Mutating a minibinder against a Streptomyces carrier domain

The target is a carrier domain-containing protein from Streptomyces, possibly just one domain of it. The binding site is a largely helical surface with a hydrophobic centre and a rim of charged and polar side chains.

Target sequence: MTGPRADAELSAVLDVIRGLLPGPVSPWGPERADDPLADLGFDSLRTVRLLVEVETALDVELPQDRVTADTFRTARTLAEAVHETRRAHG

Starting 90-residue minibinder: SLEEYIRAANKFARELSEIIKGFRPGAQEELEEAMDEVFELLAKNEVDEVADVLEEFFSNFGDLPPEKRQAMLKARFDFLRELFRIEKAQ

Computed backbone of the complex, before any changes:
């Protein structure tokens, strides 16, 4: 059962990504969770801004050992890393 | 604050200077010119434009050894992360 807690992090990440897209992507919704961020046009600048915006929105700081290419592959992988970080500290 | 921006930029400049040390003639001057532009933009709180300056500068260093390229990319990521945090906190 996908609980609101797991969906909350992913939903927040998807909302941030939407605001940072270089161009419109339609339809936008949870089905985009597994789209590679590179295919959505995310360069290094957008990726760093994505991290900072998500950290602010969710009141978390992703540790350096989680700042990896795998973490930033998709919205879901970022949401999972953030969720695990929040669980470990909270 | 501008003080926080300058502190972050000076740390970044020192890190990059070490990474590119001895790589080719003129590399330190190119870094100095790029960082002068970065300081001007930070005085105007134009953080996204800093990323553009750095992207252009980095395009001239694609032939560094892989370990040095990785160190440069990590330094840029950490710098932009800090800049966006400072911007967000204001």
């Amino acid at each position: 059962m996908t609980g609101p807690r797991a969906d909350a992090e992913l939903s927040a990440v998807l909302d941030v990504i939407r605001g940072l897209l270089p161009g419109p992507v339609s339809p936008w919704g949870p089905e985009r969770a597994d789209d590679p961020l590179a295919d959505l046009g995310f360069d290094s600048l957008r990726t760093v801004r994505l991290l900072v915006e998500v950290e602010t929105a969710l009141d978390v700081e992703l540790p350096q050992d989680r700042v990896t290419a795998d973490t930033f592959r998709t919205a879901r992988t970022l949401a999972e890393a953030v969720h695990e970080t929040r669980r470990a500290h909270g | 604050s501008l003080e926080e921006y300058i502190r972050a930029a000076n740390k970044f400049a020192r890190e990059l200077s070490e990474i590119i040390k001895g790589f080719r003639p003129g590399a330190q001057e190119e870094l100095e010119e790029a960082m002068d532009e970065v300081f001007e933009l930070l005085a105007k709180n134009e953080v996204d434009e800093v990323a553009d300056v750095l992207e252009e500068f980095f395009s001239n260093f694609g032939d560094l050894p892989p370990e040095k390229r990785q160190a440069m990319l990590k330094a840029r990521f950490d710098f932009l992360r800090e800049l966006f945090r400072i911007e967000k906190a204001q």

The binder's fourth helix supplies most of the starting interface. Its Phe77, Leu80 and Phe84 cover a patch formed by target Leu45, Val48, Leu51, Val52, Val67 and Phe72. Binder Arg81, Arg85 and Lys88 pair with target glutamates, while binder Glu87 and, from the third helix, Asp48 pair with target Arg49.

All structures and binding effects described here are computed, and none has been measured. Each variant mutates the parent, meaning the best binder so far, and replaces it only by scoring above it.

Mutating phenylalanine 84 to tryptophan is predicted to be harmful. The phenylalanine sits among target Leu45, Val48, Arg49 and Val52, whereas the tryptophan variant cannot be placed reliably on the target. The indole may be too bulky, though there is no dependable structure to confirm that.

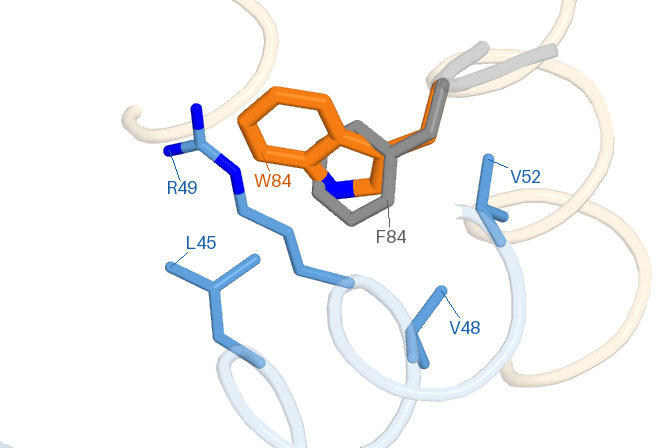
Phenylalanine 84 to tryptophan, with the old side chain gray, the new one orange, and target Leu45, Val48, Arg49 and Val52 blue. Throughout, dashed lines are the polar contacts of just the one model drawn; the description keeps to bonds found in a majority of the models.

With alanine 51 to glycine and lysine 74 to arginine, predicted affinity rises. Losing the methyl group in the third helix leaves position 51 only grazing target Leu45, which binder Leu80 now meets. The longer Arg74 rests against target Gln64, which the lysine scarcely reaches. Either mutation could be responsible, and both enter the new parent.

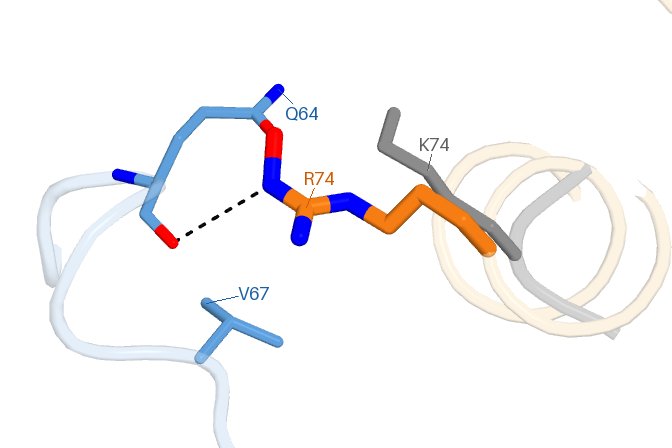
Lysine 74 to arginine, beside target Gln64 and Val67.

Phenylalanine 77 to tyrosine, on its own, scores below this parent. The ring keeps target Leu51 but leaves Val48, Val67 and Phe72 for Val52 and a hydrogen bond with Glu55. Binder Leu80 and Phe84 both lose target Leu45. In this model, satisfying the hydroxyl seems to come at the expense of hydrophobic packing.

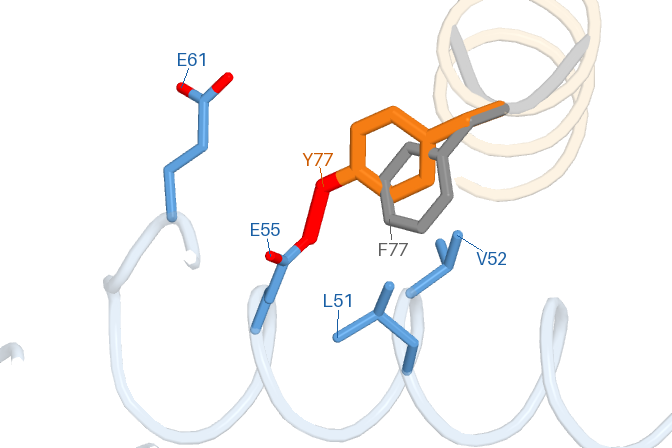
Phenylalanine 77 to tyrosine, with the old binder overlaid on the new pose, near target Leu51, Val52, Glu55 and Glu61.

Combining aspartate 48 to glutamate, phenylalanine 77 to tyrosine and phenylalanine 84 to leucine leaves predicted binding about the same. Here Tyr77 stays with target Val48, Val67 and Phe72. Binder Glu48 keeps the salt bridge to target Arg49 but loses Leu45, and binder Leu84 gives up target Val52. One or both companions apparently offset the tyrosine's cost, but the parent stands.

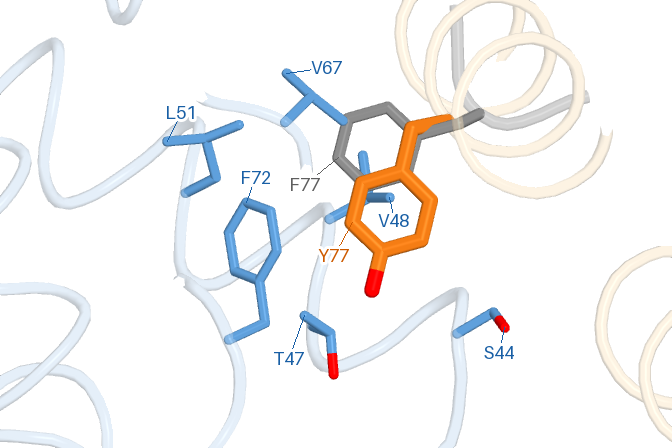
Phenylalanine 77 to tyrosine, among target Thr47, Val48, Leu51, Val67 and Phe72.

A variant with glycine 51 to aspartate, phenylalanine 77 to leucine and lysine 88 to histidine underperforms in silico. The smaller Leu77 misses target Leu51 and Phe72, binder His88 lacks the lysine's salt bridge to target Glu53, and binder Asp51 puts a charge against hydrophobic target Leu45. Any of these could contribute.

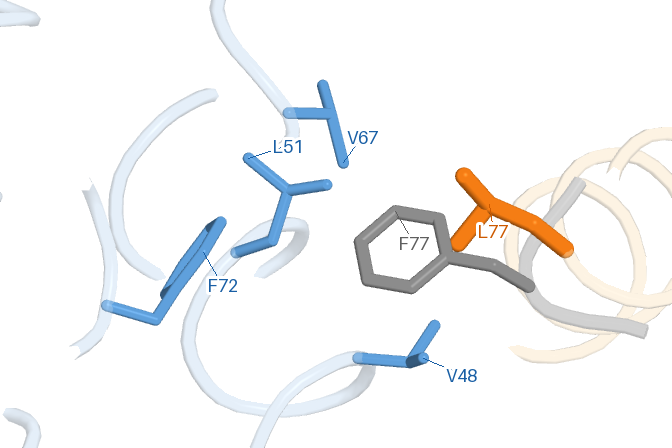
Phenylalanine 77 to leucine, with target Val48, Leu51, Val67 and Phe72.

Leucine 83 to valine is predicted to be harmless, but brings no gain and is not kept. Although it lies on the fourth helix, neither side chain makes lasting contact with the target, which probably explains the tolerance.

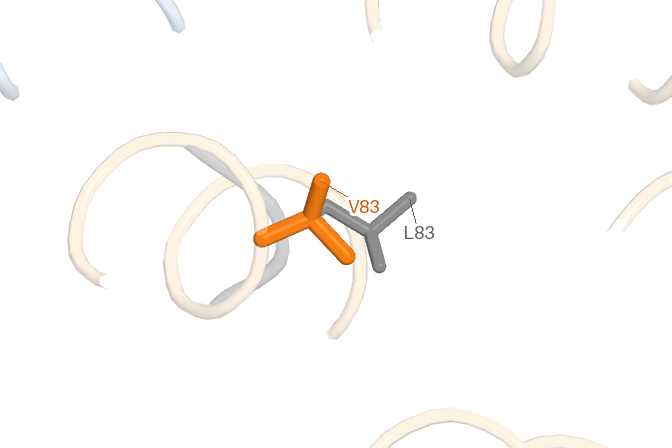
Leucine 83 to valine, with no target residue near enough to draw.

Predicted binding is weaker when valine 47 to isoleucine accompanies phenylalanine 77 to tyrosine. Position 47, on the third helix, has no consistent partner before or after. Tyr77 retains target Val48, Val67 and Phe72 but loses Leu51, and binder Arg85 comes off target Val52, so thinner packing may account for the drop.

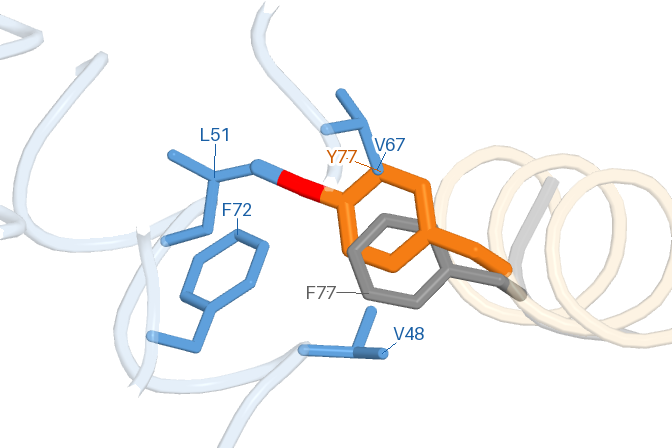
Phenylalanine 77 to tyrosine, alongside target Val48, Leu51, Val67 and Phe72.

Pairing arginine 76 to glutamate with phenylalanine 77 to tyrosine also scores below the parent. Either residue at 76 only brushes target Ser44, and Tyr77 again lacks target Leu51. Binder Arg81 gains a salt bridge to target Glu61, but binder Lys88 loses its own to target Glu53, and packing on target Leu45 and Val52 diminishes.

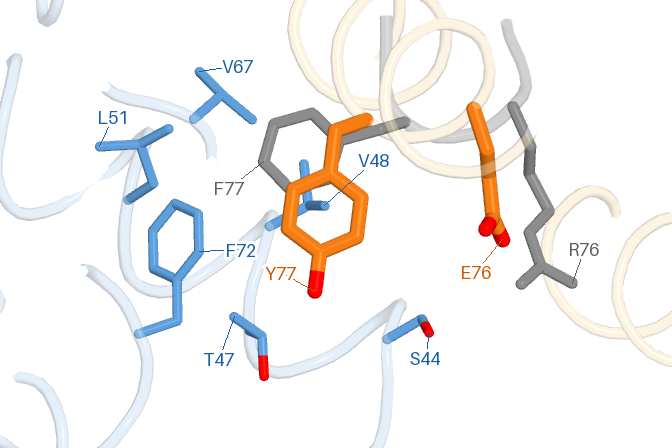
Phenylalanine 77 to tyrosine and arginine 76 to glutamate, near target Ser44, Val48, Leu51, Val67 and Phe72.

With phenylalanine 23 to tyrosine, methionine 72 to phenylalanine and phenylalanine 77 to arginine, predicted affinity falls. Binder positions 23, in a loop, and 72, on the fourth helix, stay out of the interface. Arg77 touches target Val67 and hydrogen-bonds to its backbone, but abandons Val48, Leu51 and Phe72. A charge probably suits this patch poorly, although the mutation is not tested alone.

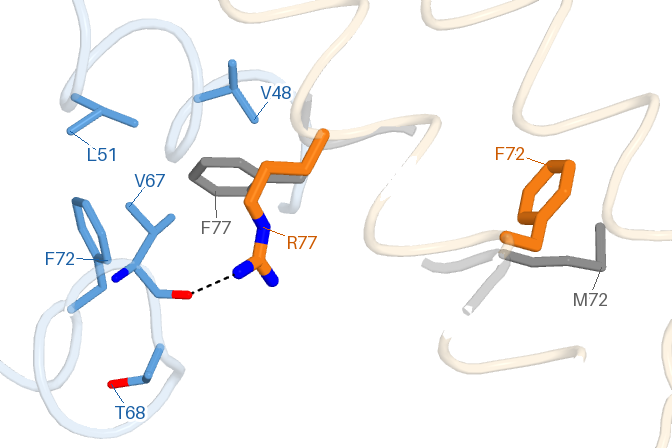
Phenylalanine 77 to arginine and methionine 72 to phenylalanine, with target Val48, Leu51, Val67 and Phe72.

A variant with arginine 76 to glutamate, phenylalanine 77 to tyrosine and aspartate 78 to leucine outperforms the parent in silico by a wide margin, and all three are carried forward. Glu76 now hydrogen-bonds to target Ser44, and Tyr77 nestles among target Ser44, Val48, Val67, Thr68 and Phe72. Where the aspartate only skims target Gln64, Leu78 lies against both Gln64 and Val67. The same variant without Leu78 scores below the old parent, so the leucine makes the difference in this background. It plausibly extends the hydrophobic face and helps seat its neighbours.

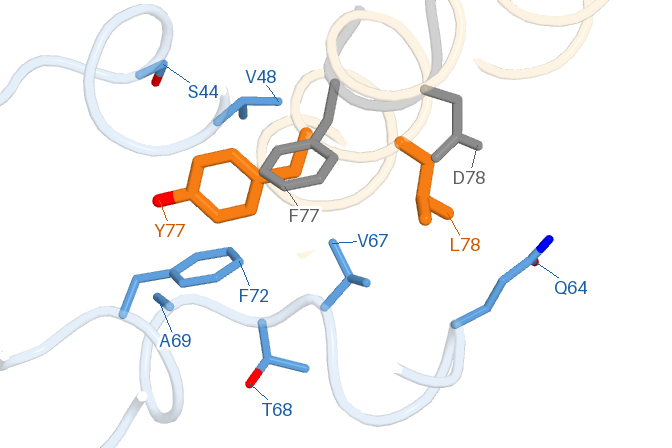
Phenylalanine 77 to tyrosine and aspartate 78 to leucine, among target Ser44, Val48, Gln64, Val67, Thr68 and Phe72.

Phenylalanine 84 to leucine, now alone, is predicted to be helpful and joins the parent. Leucine reaches the same target residues as the ring, Leu45, Val48, Arg49 and Val52, so the contacts offer no clear explanation. Together with the tryptophan result, this suggests that a compact hydrophobic side chain fits more comfortably here.

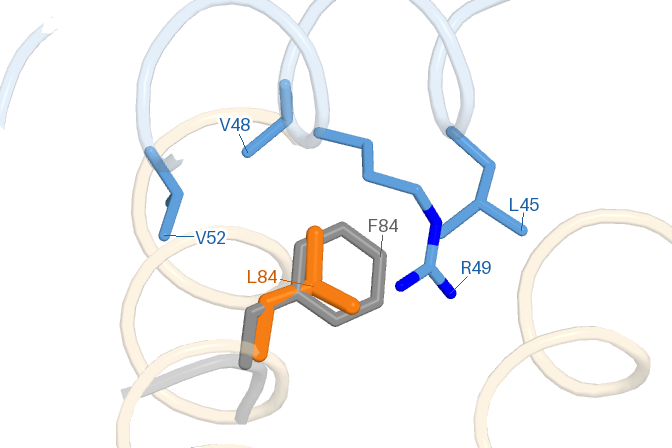
Phenylalanine 84 to leucine, beside target Leu45, Val48, Arg49 and Val52.

Changing valine 47 to leucine, arginine 74 to asparagine and glutamate 76 to threonine makes predicted binding weaker. Leu47 remains peripheral, while Thr76 loses the hydrogen bond to target Ser44. Asn74 trades a backbone hydrogen bond at target Gln64 for one at Ala69 and contact with Thr68. Binder Tyr77 likewise moves from target Val67 to Ala69, perhaps reflecting a less favorable seating of the helix.

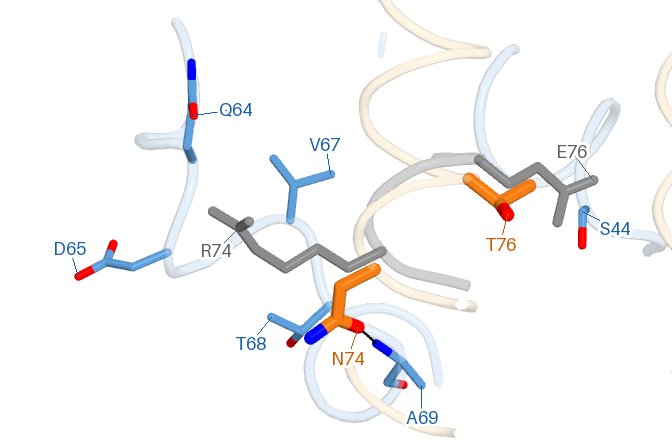
Arginine 74 to asparagine and glutamate 76 to threonine, near target Ser44, Gln64, Val67, Thr68 and Ala69.

Together, phenylalanine 39 to tyrosine, glutamate 40 to arginine and valine 47 to isoleucine score about level with the parent. The first two lie on the second helix and do not engage the target, and Ile47 merely grazes target Leu45 and Arg49.

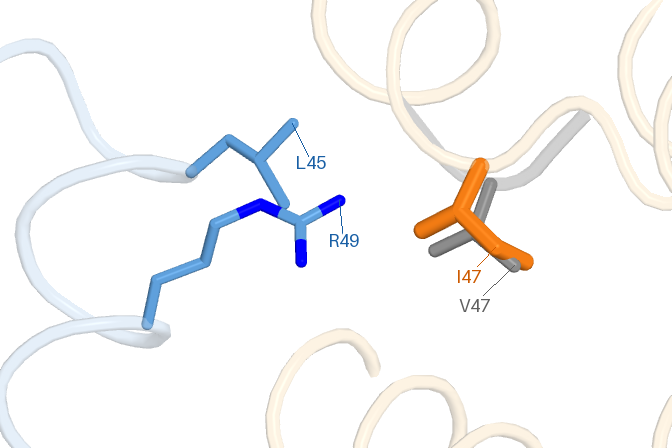
Valine 47 to isoleucine, with target Leu45 and Arg49.

Valine 47 to isoleucine by itself leaves predicted affinity essentially unchanged. Even with the extra carbon, the side chain hardly reaches target Leu45. A hydrogen bond from binder Lys88 to target Thr56 appears without evident benefit.

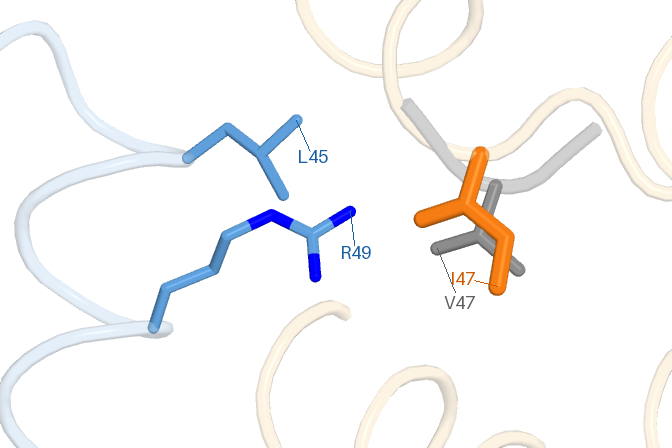
Valine 47 to isoleucine, near target Leu45 and Arg49.

The combination of glutamate 30 to leucine, valine 47 to isoleucine and aspartate 48 to glutamate is predicted to be harmless. Position 30, on the second helix, is outside the interface, and Glu48 preserves the aspartate's contact with target Leu45 and salt bridge to Arg49. Binder Asp52 and Glu55 no longer sit near the like charge of target Asp43, yet no advantage follows.

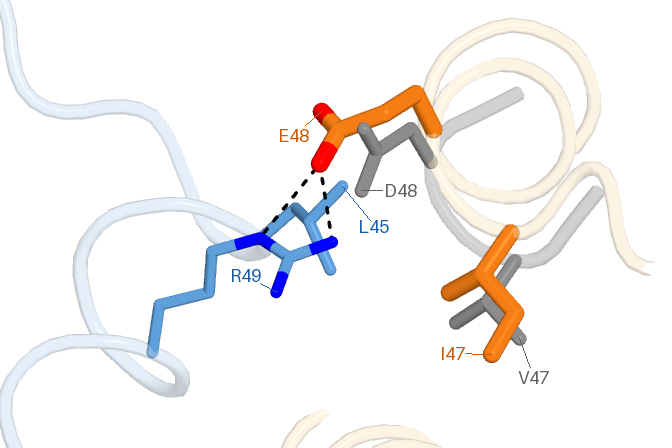
Aspartate 48 to glutamate and valine 47 to isoleucine, beside target Leu45 and Arg49.

With valine 47 to isoleucine, aspartate 48 to glutamate and glutamate 82 to aspartate, predicted binding again holds steady. Either acid at binder position 48 reaches target Arg49, and position 82, on the fourth helix, has no regular target partner to lose.

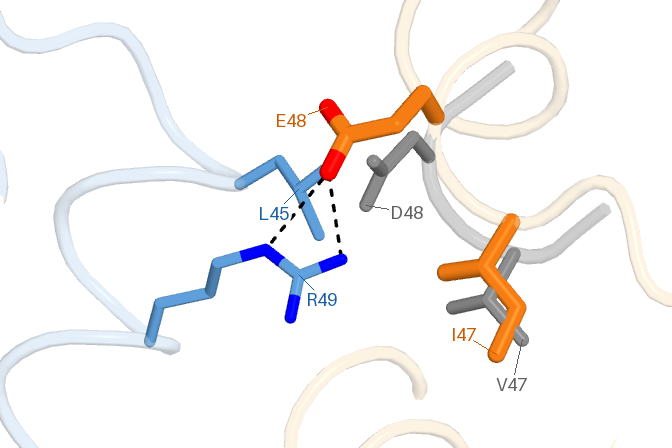
Aspartate 48 to glutamate and valine 47 to isoleucine, with target Leu45 and Arg49.

Aspartate 48 to glutamate plus methionine 72 to alanine roughly matches the parent in silico. Binder position 72 remains off the interface. Glu48 stays against target Leu45 but this time loses Arg49, suggesting that this salt bridge is dispensable, perhaps because binder Glu87 still pairs with that arginine.

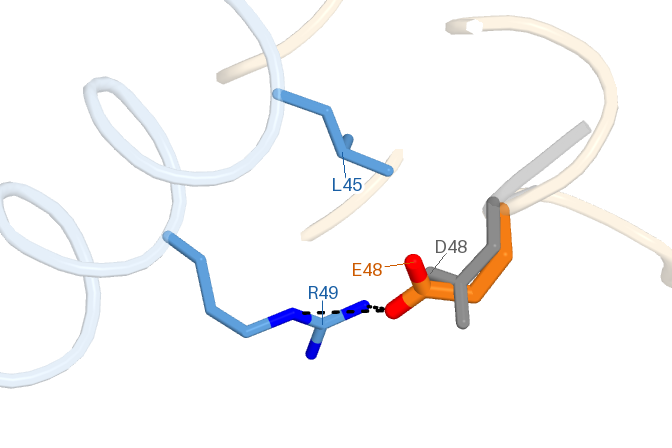
Aspartate 48 to glutamate, near target Leu45 and Arg49.

On mutating leucine 78 to methionine, arginine 85 to serine and lysine 88 to leucine, predicted affinity falls sharply. Met78 loses target Val67 and only skims Gln64. Ser85 cannot replace the arginine's salt bridges to target Glu55 and Glu61, and Leu88 lets go of target Thr56. Binder Tyr77 and Arg81 also shed contacts. Packing and charge pairing suffer together, so their shares cannot be separated.

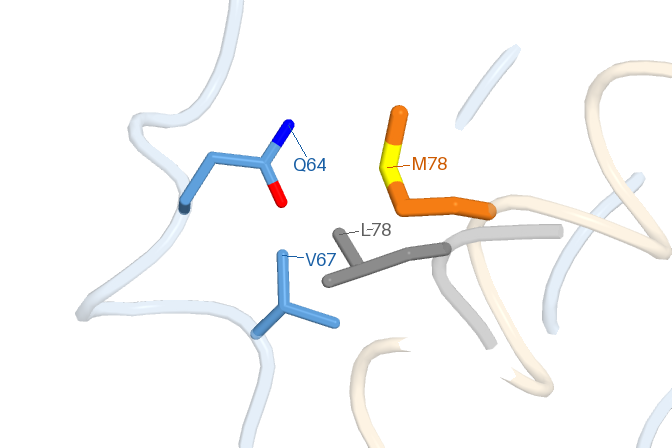
Leucine 78 to methionine, beside target Gln64 and Val67.

Aspartate 48 to valine with tyrosine 77 to methionine scores far below the parent. Met77 keeps target Val48, Val67 and Phe72 but misses Ser44 and Thr68. The new valine still meets target Leu45, but target Arg49 loses its salt bridges to both binder position 48 and Glu87. The missing ring, the unpaired arginine, or both could explain the loss.

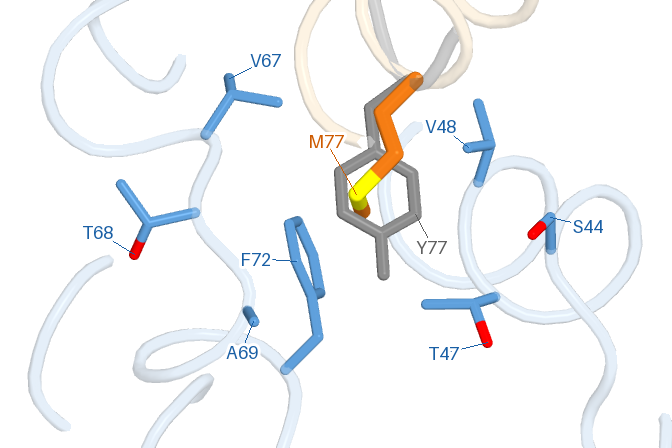
Tyrosine 77 to methionine, among target Ser44, Val48, Val67, Thr68 and Phe72.

The best design overall carries alanine 51 to glycine, lysine 74 to arginine, arginine 76 to glutamate, phenylalanine 77 to tyrosine, aspartate 78 to leucine and phenylalanine 84 to leucine. Its predicted binding is far stronger than that of the starting design, and its interface is modelled with confidence.

Its sequence is: SLEEYIRAANKFARELSEIIKGFRPGAQEELEEAMDEVFELLAKNEVDEVGDVLEEFFSNFGDLPPEKRQAMLRAEYLFLRELLRIEKAQ

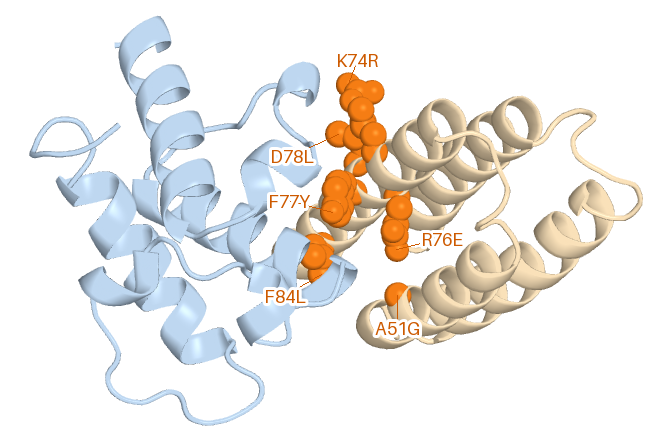
The whole final complex, with the target pale blue, the binder pale orange and side chains that differ from the start as orange spheres.

Against this target, the predictions favor a helix that lays binder positions 77, 78, 80 and 84 across the hydrophobic patch. The clearest preferences are for leucine over aspartate at 78, beside target Gln64 and Val67, and for leucine over aromatic residues at 84. Position 77 does best with a ring, though tyrosine is part of an improvement only alongside Glu76 and Leu78, so a mutation that scores poorly alone can still belong in the best combination.

Around that core, the favored design has binder Arg74 and Glu76 hydrogen-bonding to target Gln64 and Ser44, binder Arg81 and Arg85 facing target Glu55 and Glu61, binder Lys88 against target Thr56, and acids at binder 48 and 87 facing target Arg49. Support for these comes from modelled contacts and combined mutations, so their individual worth is less certain. The predictions argue against tryptophan at 84 and, more tentatively, against removing the ring at 77 or stripping charges from the rim. Conservative changes at binder 47, 48, 82 and 83 appear to offer little either way.